# Mutating a minibinder against a gammaproteobacterial toxin

Our target is a toxin from Gammaproteobacteria.

Here is its sequence: MSNSNGNTKFYLKKHARSDIAQIRSYTIKNWGDAQWQIYKQYLLQKFQNLANNPDIGITIDEISPNAFKFPLNEHVIYYLRRNKDIVIVGVLSASMSPEKHLRRKQDVIDETNG

And here is the minibinder we start from: HIKELAKLNVGGNLYFILRDGDDIILSVISNGSPPSKKEIKAVDDVFFEYAEELEKEEEEEEEEEQ

Modelled complex:
């Protein structure tokens, strides 16, 4: 039913968009614009891959039955699965402090509710 | 209300970059052929340019409210 009208679709929520802006700034500062150009293509391709096959992520049931994470080398993508699309709710550094990871879990809950 | 930001026809695939409030959306209608790296780059550049533009818009709105 969900695939009869199109191919792939994802939403980039405000918090995820802000996460990516921070990644851009950090990447350019530490490795330059050329590395950011490579990395942003990689991120967008991963978002599209997840939209096309959302089952490849890891469930995070303590947040929501439809909440998932997908680890990359540098970051973890957090998303919600819906009937016809996915919702990218965060992109956090894989080395981020445990306190910030707990805060991001709360943000995912808030975006699920509304 | 969803606002269309861009519509790109690249490599036979149709890409819609849309805005819904604070969120940005990518919707792709594929013809089944994988796009080339050059075509992916063209779409990625436009998508992230609009994402950054939304960040700037929010900063300006906050300053006007102050």
């Amino acid at each position: 039913m969900s695939n009869s009208n199109g191919n792939t679709k994802f939403y980039l929520k405000k918090h995820a968009r802000s996460d990516i802006a921070q990644i851009r700034s950090y990447t350019i500062k530490n490795w330059g614009d050329a590395q950011w150009q490579i990395y942003k293509q990689y991120l967008l391709q991963k978002f599209q891959n997840l939209a096309n096959n959302p089952d490849i992520g890891i469930t995070i049931d303590e947040i929501s039955p439809n909440a998932f994470k997908f680890p990359l080398n540098e970051h973890v993508i957090y998303y919600l699965r819906r009937n016809k699309d996915i919702v990218i709710v965060g992109v956090l550094s894989a080395s981020m402090s445990p306190e910030k990871h707990l805060r991001r879990k709360q943000d995912v809950i808030d975006e699920t509710n509304g | 209300h969803i606002k269309e930001l861009a519509k790109l026809n690249v490599g036979g695939n149709l890409y819609f970059i849309l805005r819904d409030g604070d969120d940005i959306i990518l919707s792709v209608i594929s013809n089944g052929s994988p796009p080339s790296k050059k075509e992916i780059k063209a779409v990625d550049d436009v998508f992230f340019e609009y994402a950054e533009e939304l960040e700037k818009e929010e900063e300006e709105e906050e300053e006007e409210e102050q």

Every structure and every change in binding we discuss comes from a computational model of the interface, and none is measured.

## 1. D22N and E58R

We begin with two acidic binder residues. Asp22, in a loop, and Glu58, on the helix, both lie against the target's Lys14. Both also reach its Arg17, Asp22 through a backbone hydrogen bond and Glu58 through a salt bridge.

Predicted affinity for the double variant goes down sharply. No reliable binding pose emerges. An arginine facing two positive side chains may be repelled, though we cannot separate the two mutations. The starting sequence remains our working design.

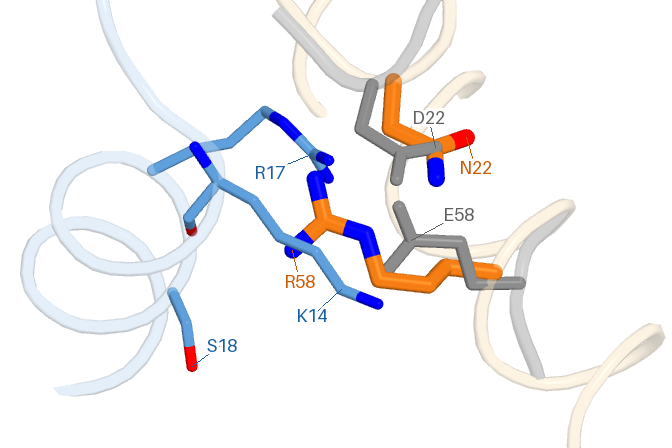
D22N and E58R are overlaid on the earlier pose, with old side chains in gray, new ones in orange, and the target's Lys14, Arg17 and Ser18 in blue. Here and below, any dashes link polar atoms that lie close in one sampled model; only those that persist from model to model count as bonds in the text.

## 2. I25Y

Now to the binder's third strand, where Ile25 rests on the target's Lys9 and Tyr11.

The computed effect of I25Y on binding is strongly unfavorable. The model cannot place this variant with confidence. Perhaps the site suits a compact, strand-favoring side chain better than a large ring. We keep isoleucine.

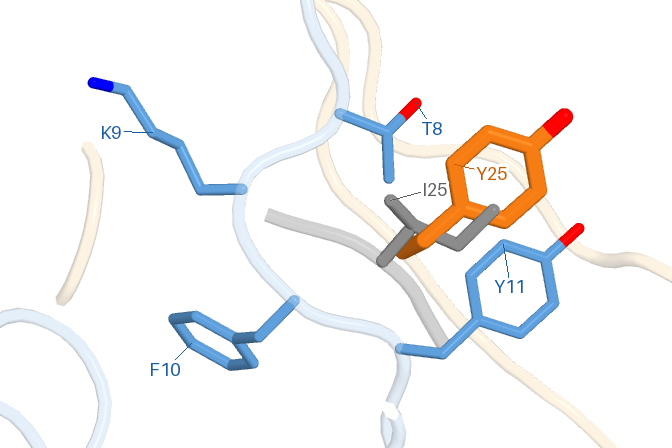
I25Y is shown beside the target's Thr8, Lys9, Phe10 and Tyr11.

## 3. E52P

Back on the helix, Glu52 lies against the target's Arg24 and forms a salt bridge with it.

With E52P in place, predicted binding is far weaker than for the working design, and the pose is uncertain. Proline removes the charge and tends to disrupt helices, so either effect could be responsible.

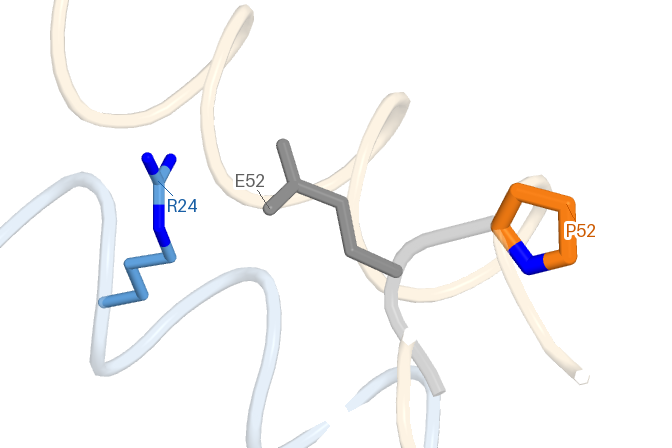
E52P is overlaid on the earlier pose next to the target's Arg24.

## 4. E52K

The same glutamate, partner of the target's Arg24, now becomes lysine.

Modelled against the target, E52K shows a large loss in affinity, again without a dependable pose. Lysine is comfortable in helices, so the simplest reading of both rounds is that the negative charge matters here. Glu52 stays.

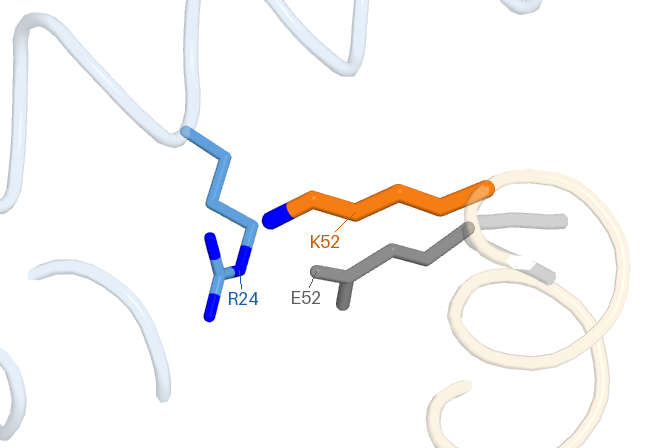
E52K is superimposed on the earlier pose beside the target's Arg24.

## 5. D23P and L26F

Both mutations fall on the third strand. Asp23 makes a salt bridge to the target's Lys13 and a hydrogen bond to the backbone of its Lys14. Leu26 pairs backbones with the target's Phe10, and nestles against that residue and Gln48.

The variant's predicted grip loosens greatly, leaving no contacts we can trust. Proline could distort the strand as well as remove the salt bridge, and phenylalanine could crowd its neighbors. We carry neither forward.

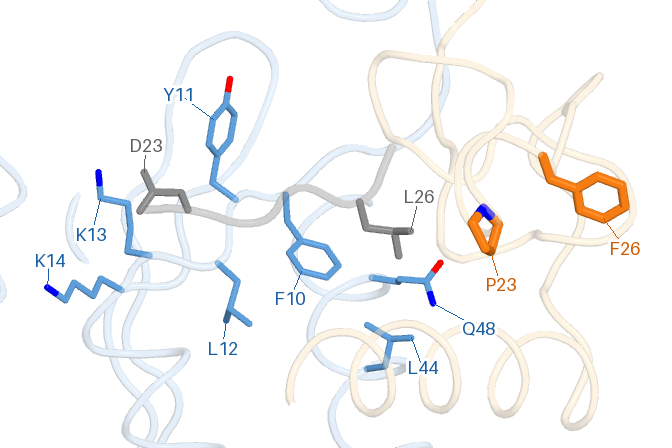
D23P and L26F are overlaid on the earlier pose, near target residues including Phe10, Lys13, Lys14 and Gln48.

## 6. I24V and V28M

Along the same strand, Ile24 and Val28 make backbone hydrogen bonds with the target's Leu12 and Thr8, respectively. Ile24 also leans on Leu12.

This change hurts predicted binding badly. Both backbone bonds survive, while Val24 loses the packing against Leu12. That small difference does not clearly explain the drop, and replacing the strand-favoring Val28 may contribute. The working design is unchanged.

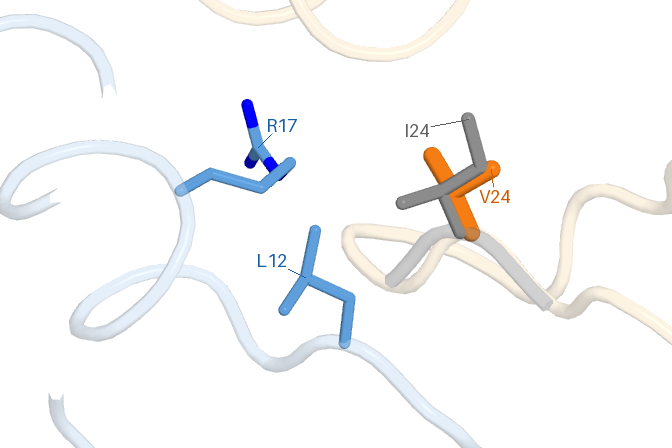
I24V appears with the target's Leu12 and Arg17.

## 7. E55Y

Glu55, on the helix, touches the target's Arg17, Ser18 and Ala21. It forms a salt bridge with the arginine and a hydrogen bond to the serine's backbone.

Predicted affinity for E55Y falls steeply. Tyr55 still touches Ser18 and Ala21, but loses Arg17 and the hydrogen bond. The binder's Asp23 also loses its bond to the target's Lys14 backbone. A rigid ring probably cannot position a polar group as the flexible glutamate does, and we set it aside.

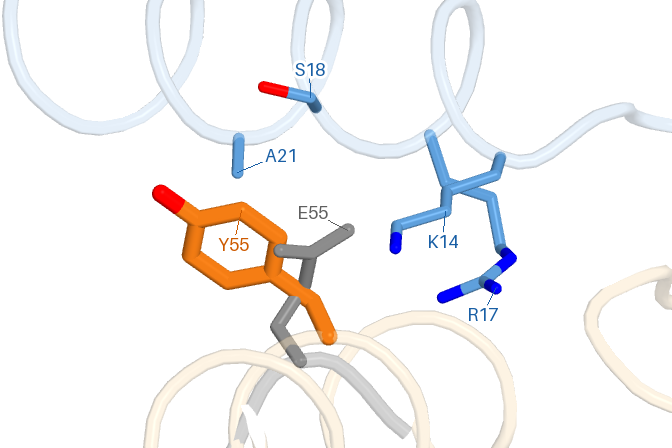
E55Y is shown among the target's Lys14, Arg17, Ser18 and Ala21.

## 8. D44E and F48D

Earlier in the helix, the binder's Asp44 contacts the target's Gln41 and Leu44, while its Phe48 sits against the target's Ile20, Lys40 and Leu44.

The computed effect on binding is very unfavorable, and no convincing pose appears. I suspect the cost of putting a charge where an aromatic ring covers a largely nonpolar patch, although this pair does not isolate F48D. Neither mutation is kept.

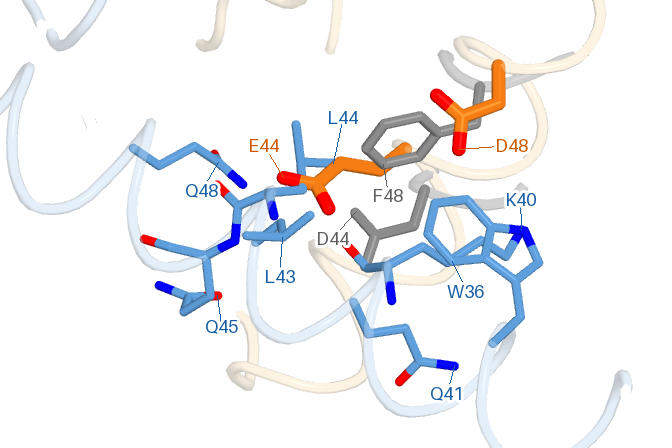
D44E and F48D are overlaid on the earlier pose, with target residues including Lys40, Gln41 and Leu44.

## 9. D23N

We return to Asp23, with its salt bridge to the target's Lys13 and hydrogen bond to the Lys14 backbone. Asparagine has nearly the same shape and no charge.

With D23N in place, binding is expected to be much weaker than for the working design. The model finds no secure placement. Because the shape changes so little, we can infer that the charge is important, and aspartate stays.

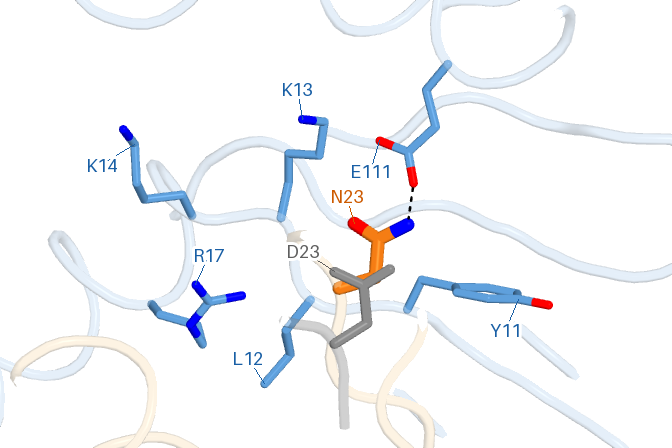
D23N is drawn with target residues including Lys13, Lys14 and Arg17.

## 10. L54M and E55Q

These helix neighbors both touch the target's Arg17. Leu54 rests against it, while Glu55 forms a salt bridge and also reaches the target's Ser18 and Ala21.

Modelled against the target, this variant shows a gain in affinity. Met54 keeps the contact with Arg17 and adds a hydrogen bond from its own backbone. Gln55 hydrogen bonds to Arg17 and the Ser18 backbone, and still touches Ala21.

Compare that with tyrosine: position 55 seems to need well-placed hydrogen bonds more than a charge. We cannot divide the credit, and both mutations enter the working design.

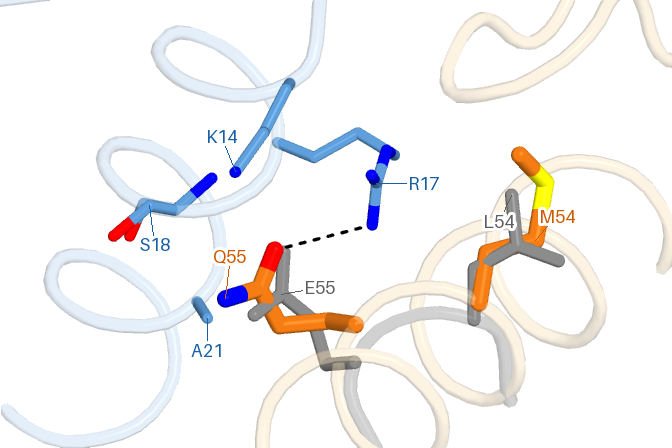
L54M and E55Q appear with the target's Lys14, Arg17, Ser18 and Ala21.

## 11. I25N and I40P

Ile25, you recall, lies on the target's Lys9 and Tyr11. Ile40, in the binder's helix, only grazes the target's Gln45.

The predicted grip loosens dramatically, and the pose becomes unreliable. Asparagine gives up nonpolar surface on the strand, and proline may disturb the helix. Either could account for the loss, so both isoleucines stay.

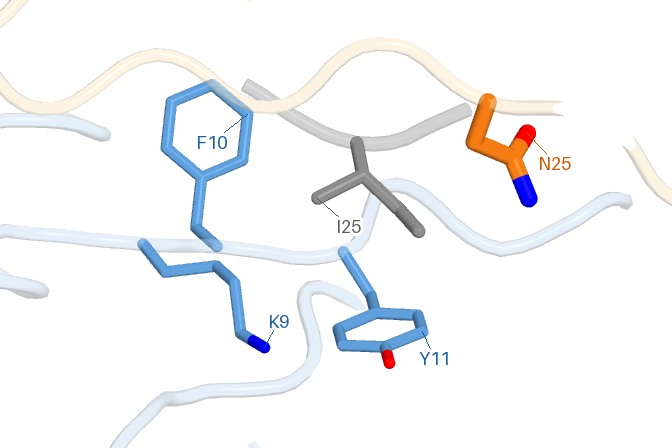
I25N is overlaid on the earlier pose beside the target's Lys9, Phe10 and Tyr11.

## 12. I24M and E58S

In the working design, Ile24 pairs backbones with the target's Leu12 and touches both Leu12 and Arg17. Over on the helix, Glu58 makes salt bridges to the target's Lys14 and Arg17.

This change helps predicted binding. Met24 retains the backbone bond but loses the packing, and Ser58 offers a hydrogen bond to Arg17 in place of the salt bridges. The binder's Lys41 also loses contact with the target's Gln41. These contacts do not explain the gain, but both mutations go forward.

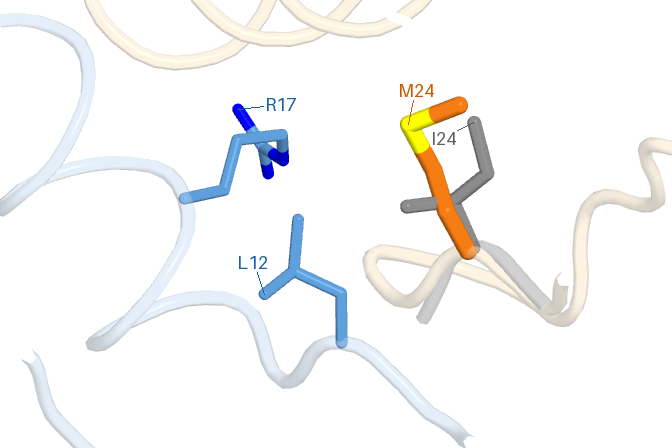
I24M is shown next to the target's Leu12 and Arg17.

## 13. D44S

At this point Asp44, on the binder's helix, rests only on the target's Gln41.

Predicted affinity for D44S goes up. Ser44 touches the target's Lys40, Gln41 and Leu44. Around it, the binder's Ile40, Lys41 and Val43 gain contacts with the target's Gln45, Gln41 and Leu44, respectively. A smaller, uncharged side chain probably lets the helices settle closer together. Serine joins the working design.

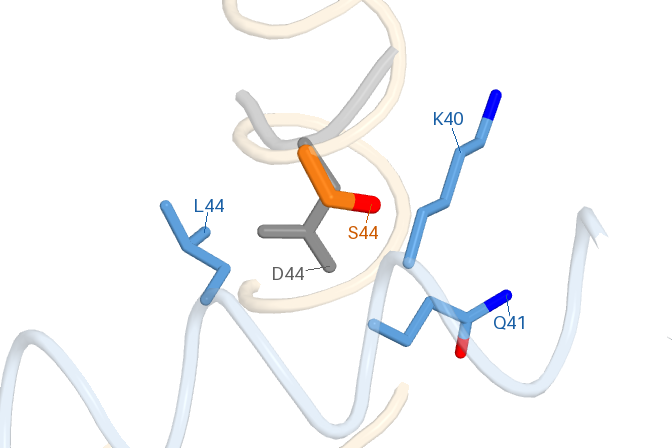
D44S is drawn with the target's Lys40, Gln41 and Leu44.

## 14. A51V

Ala51 presents its methyl group from the helix to the target's Arg17.

The computed effect of A51V on binding is essentially null. Valine touches the same residue, so its extra bulk apparently fits without finding a new partner. We keep alanine.

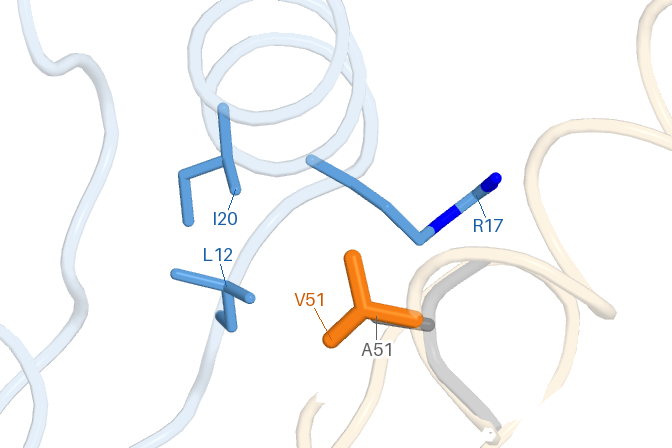
A51V appears among the target's Leu12, Arg17 and Ile20.

## 15. D20E and D45N

Asp20, on the second strand, just brushes the target's Tyr11. Asp45, on the helix, forms a salt bridge with the target's Lys40.

With both mutations in place, predicted binding is about the same as for the working design. Glu20 remains peripheral, and Asn45 hydrogen bonds to Lys40, which may make up for the salt bridge. Neither is adopted.

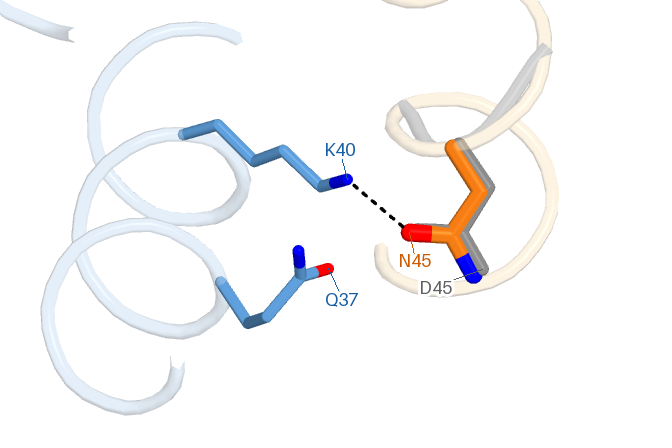
D45N is shown with the target's Gln37 and Lys40.

## 16. G32Q

Gly32 sits in a binder loop, where its backbone hydrogen bonds to the target's Asn5.

Modelled against the target, G32Q shows no real change in affinity. Gln32 loses that bond and only skims the target's Ser4 and Asn5, suggesting that this edge contributes little. Glycine stays.

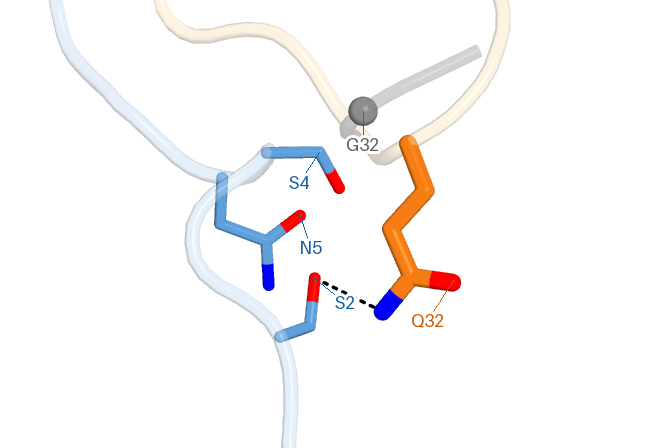
G32Q is drawn beside the target's Ser2, Ser4 and Asn5.

## 17. K37R and S58A

Far apart on the helix, Lys37 makes glancing contact with the target's Gln41, and Ser58 hydrogen bonds to the target's Arg17.

The predicted grip neither tightens nor loosens appreciably. Arg37 finds no consistent partner, and Ala58 hardly reaches Arg17. Unless the two effects cancel, the serine's hydrogen bond looks dispensable. The working design stands.

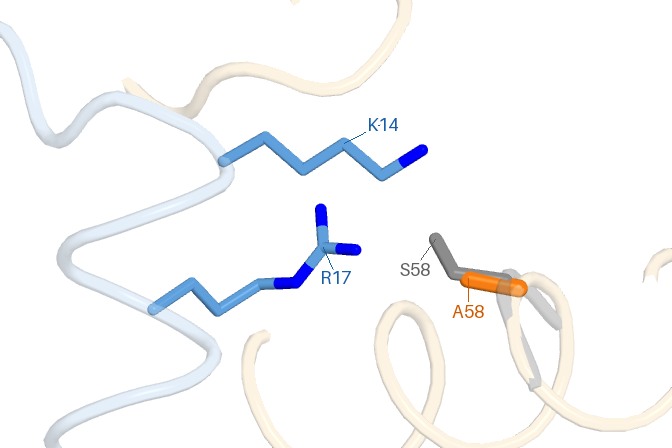
S58A appears with the target's Lys14 and Arg17.

## What this target wants from a binder

Our best design is the one from round 13, carrying I24M, D44S, L54M, E55Q and E58S. It is predicted to bind far better than the start, with a confidently modelled interface.

Here is its sequence: HIKELAKLNVGGNLYFILRDGDDMILSVISNGSPPSKKEIKAVSDVFFEYAEEMQKESEEEEEEEQ

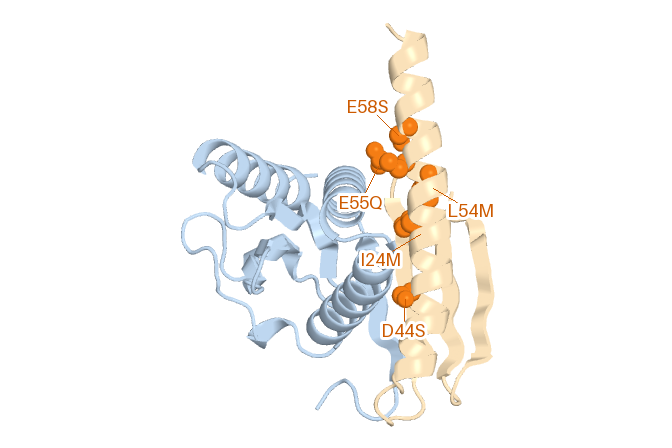
The final complex shows the target in pale blue and the binder in pale orange, with side chains that differ from the start as orange spheres.

First, the predictions favor a strand that pairs with the target's own. The backbones of binder residues 24, 26, 28 and 30 bond to the target's Leu12, Phe10, Thr8 and Gly6. Between those bonds, the binder's Ile25 and Leu26 supply aliphatic packing.

Second, they favor a closely fitting helix. The binder's Phe47, never varied here, and Phe48 cover the target's Phe10, Leu12, Ile20 and Leu44. Nearby, a small neutral serine at binder position 44 gives the only gain we can assign to a single mutation.

Third, they favor acids at particular places: binder Asp23 facing the target's Lys13, and binder Glu52 facing its Arg24. Around the target's Arg17, neutral residues serve, with Met54 packing against it and Gln55 hydrogen bonding to it. Binder positions 45 and 58 also seem to manage without a charge.

Finally, the predictions argue against tyrosine at binder positions 25 and 55, and against removing the acid at 23 or 52. With less certainty, because other changes are mixed in, they also discourage proline in the contacting strand or helix, a charge at 48, and arginine at 58.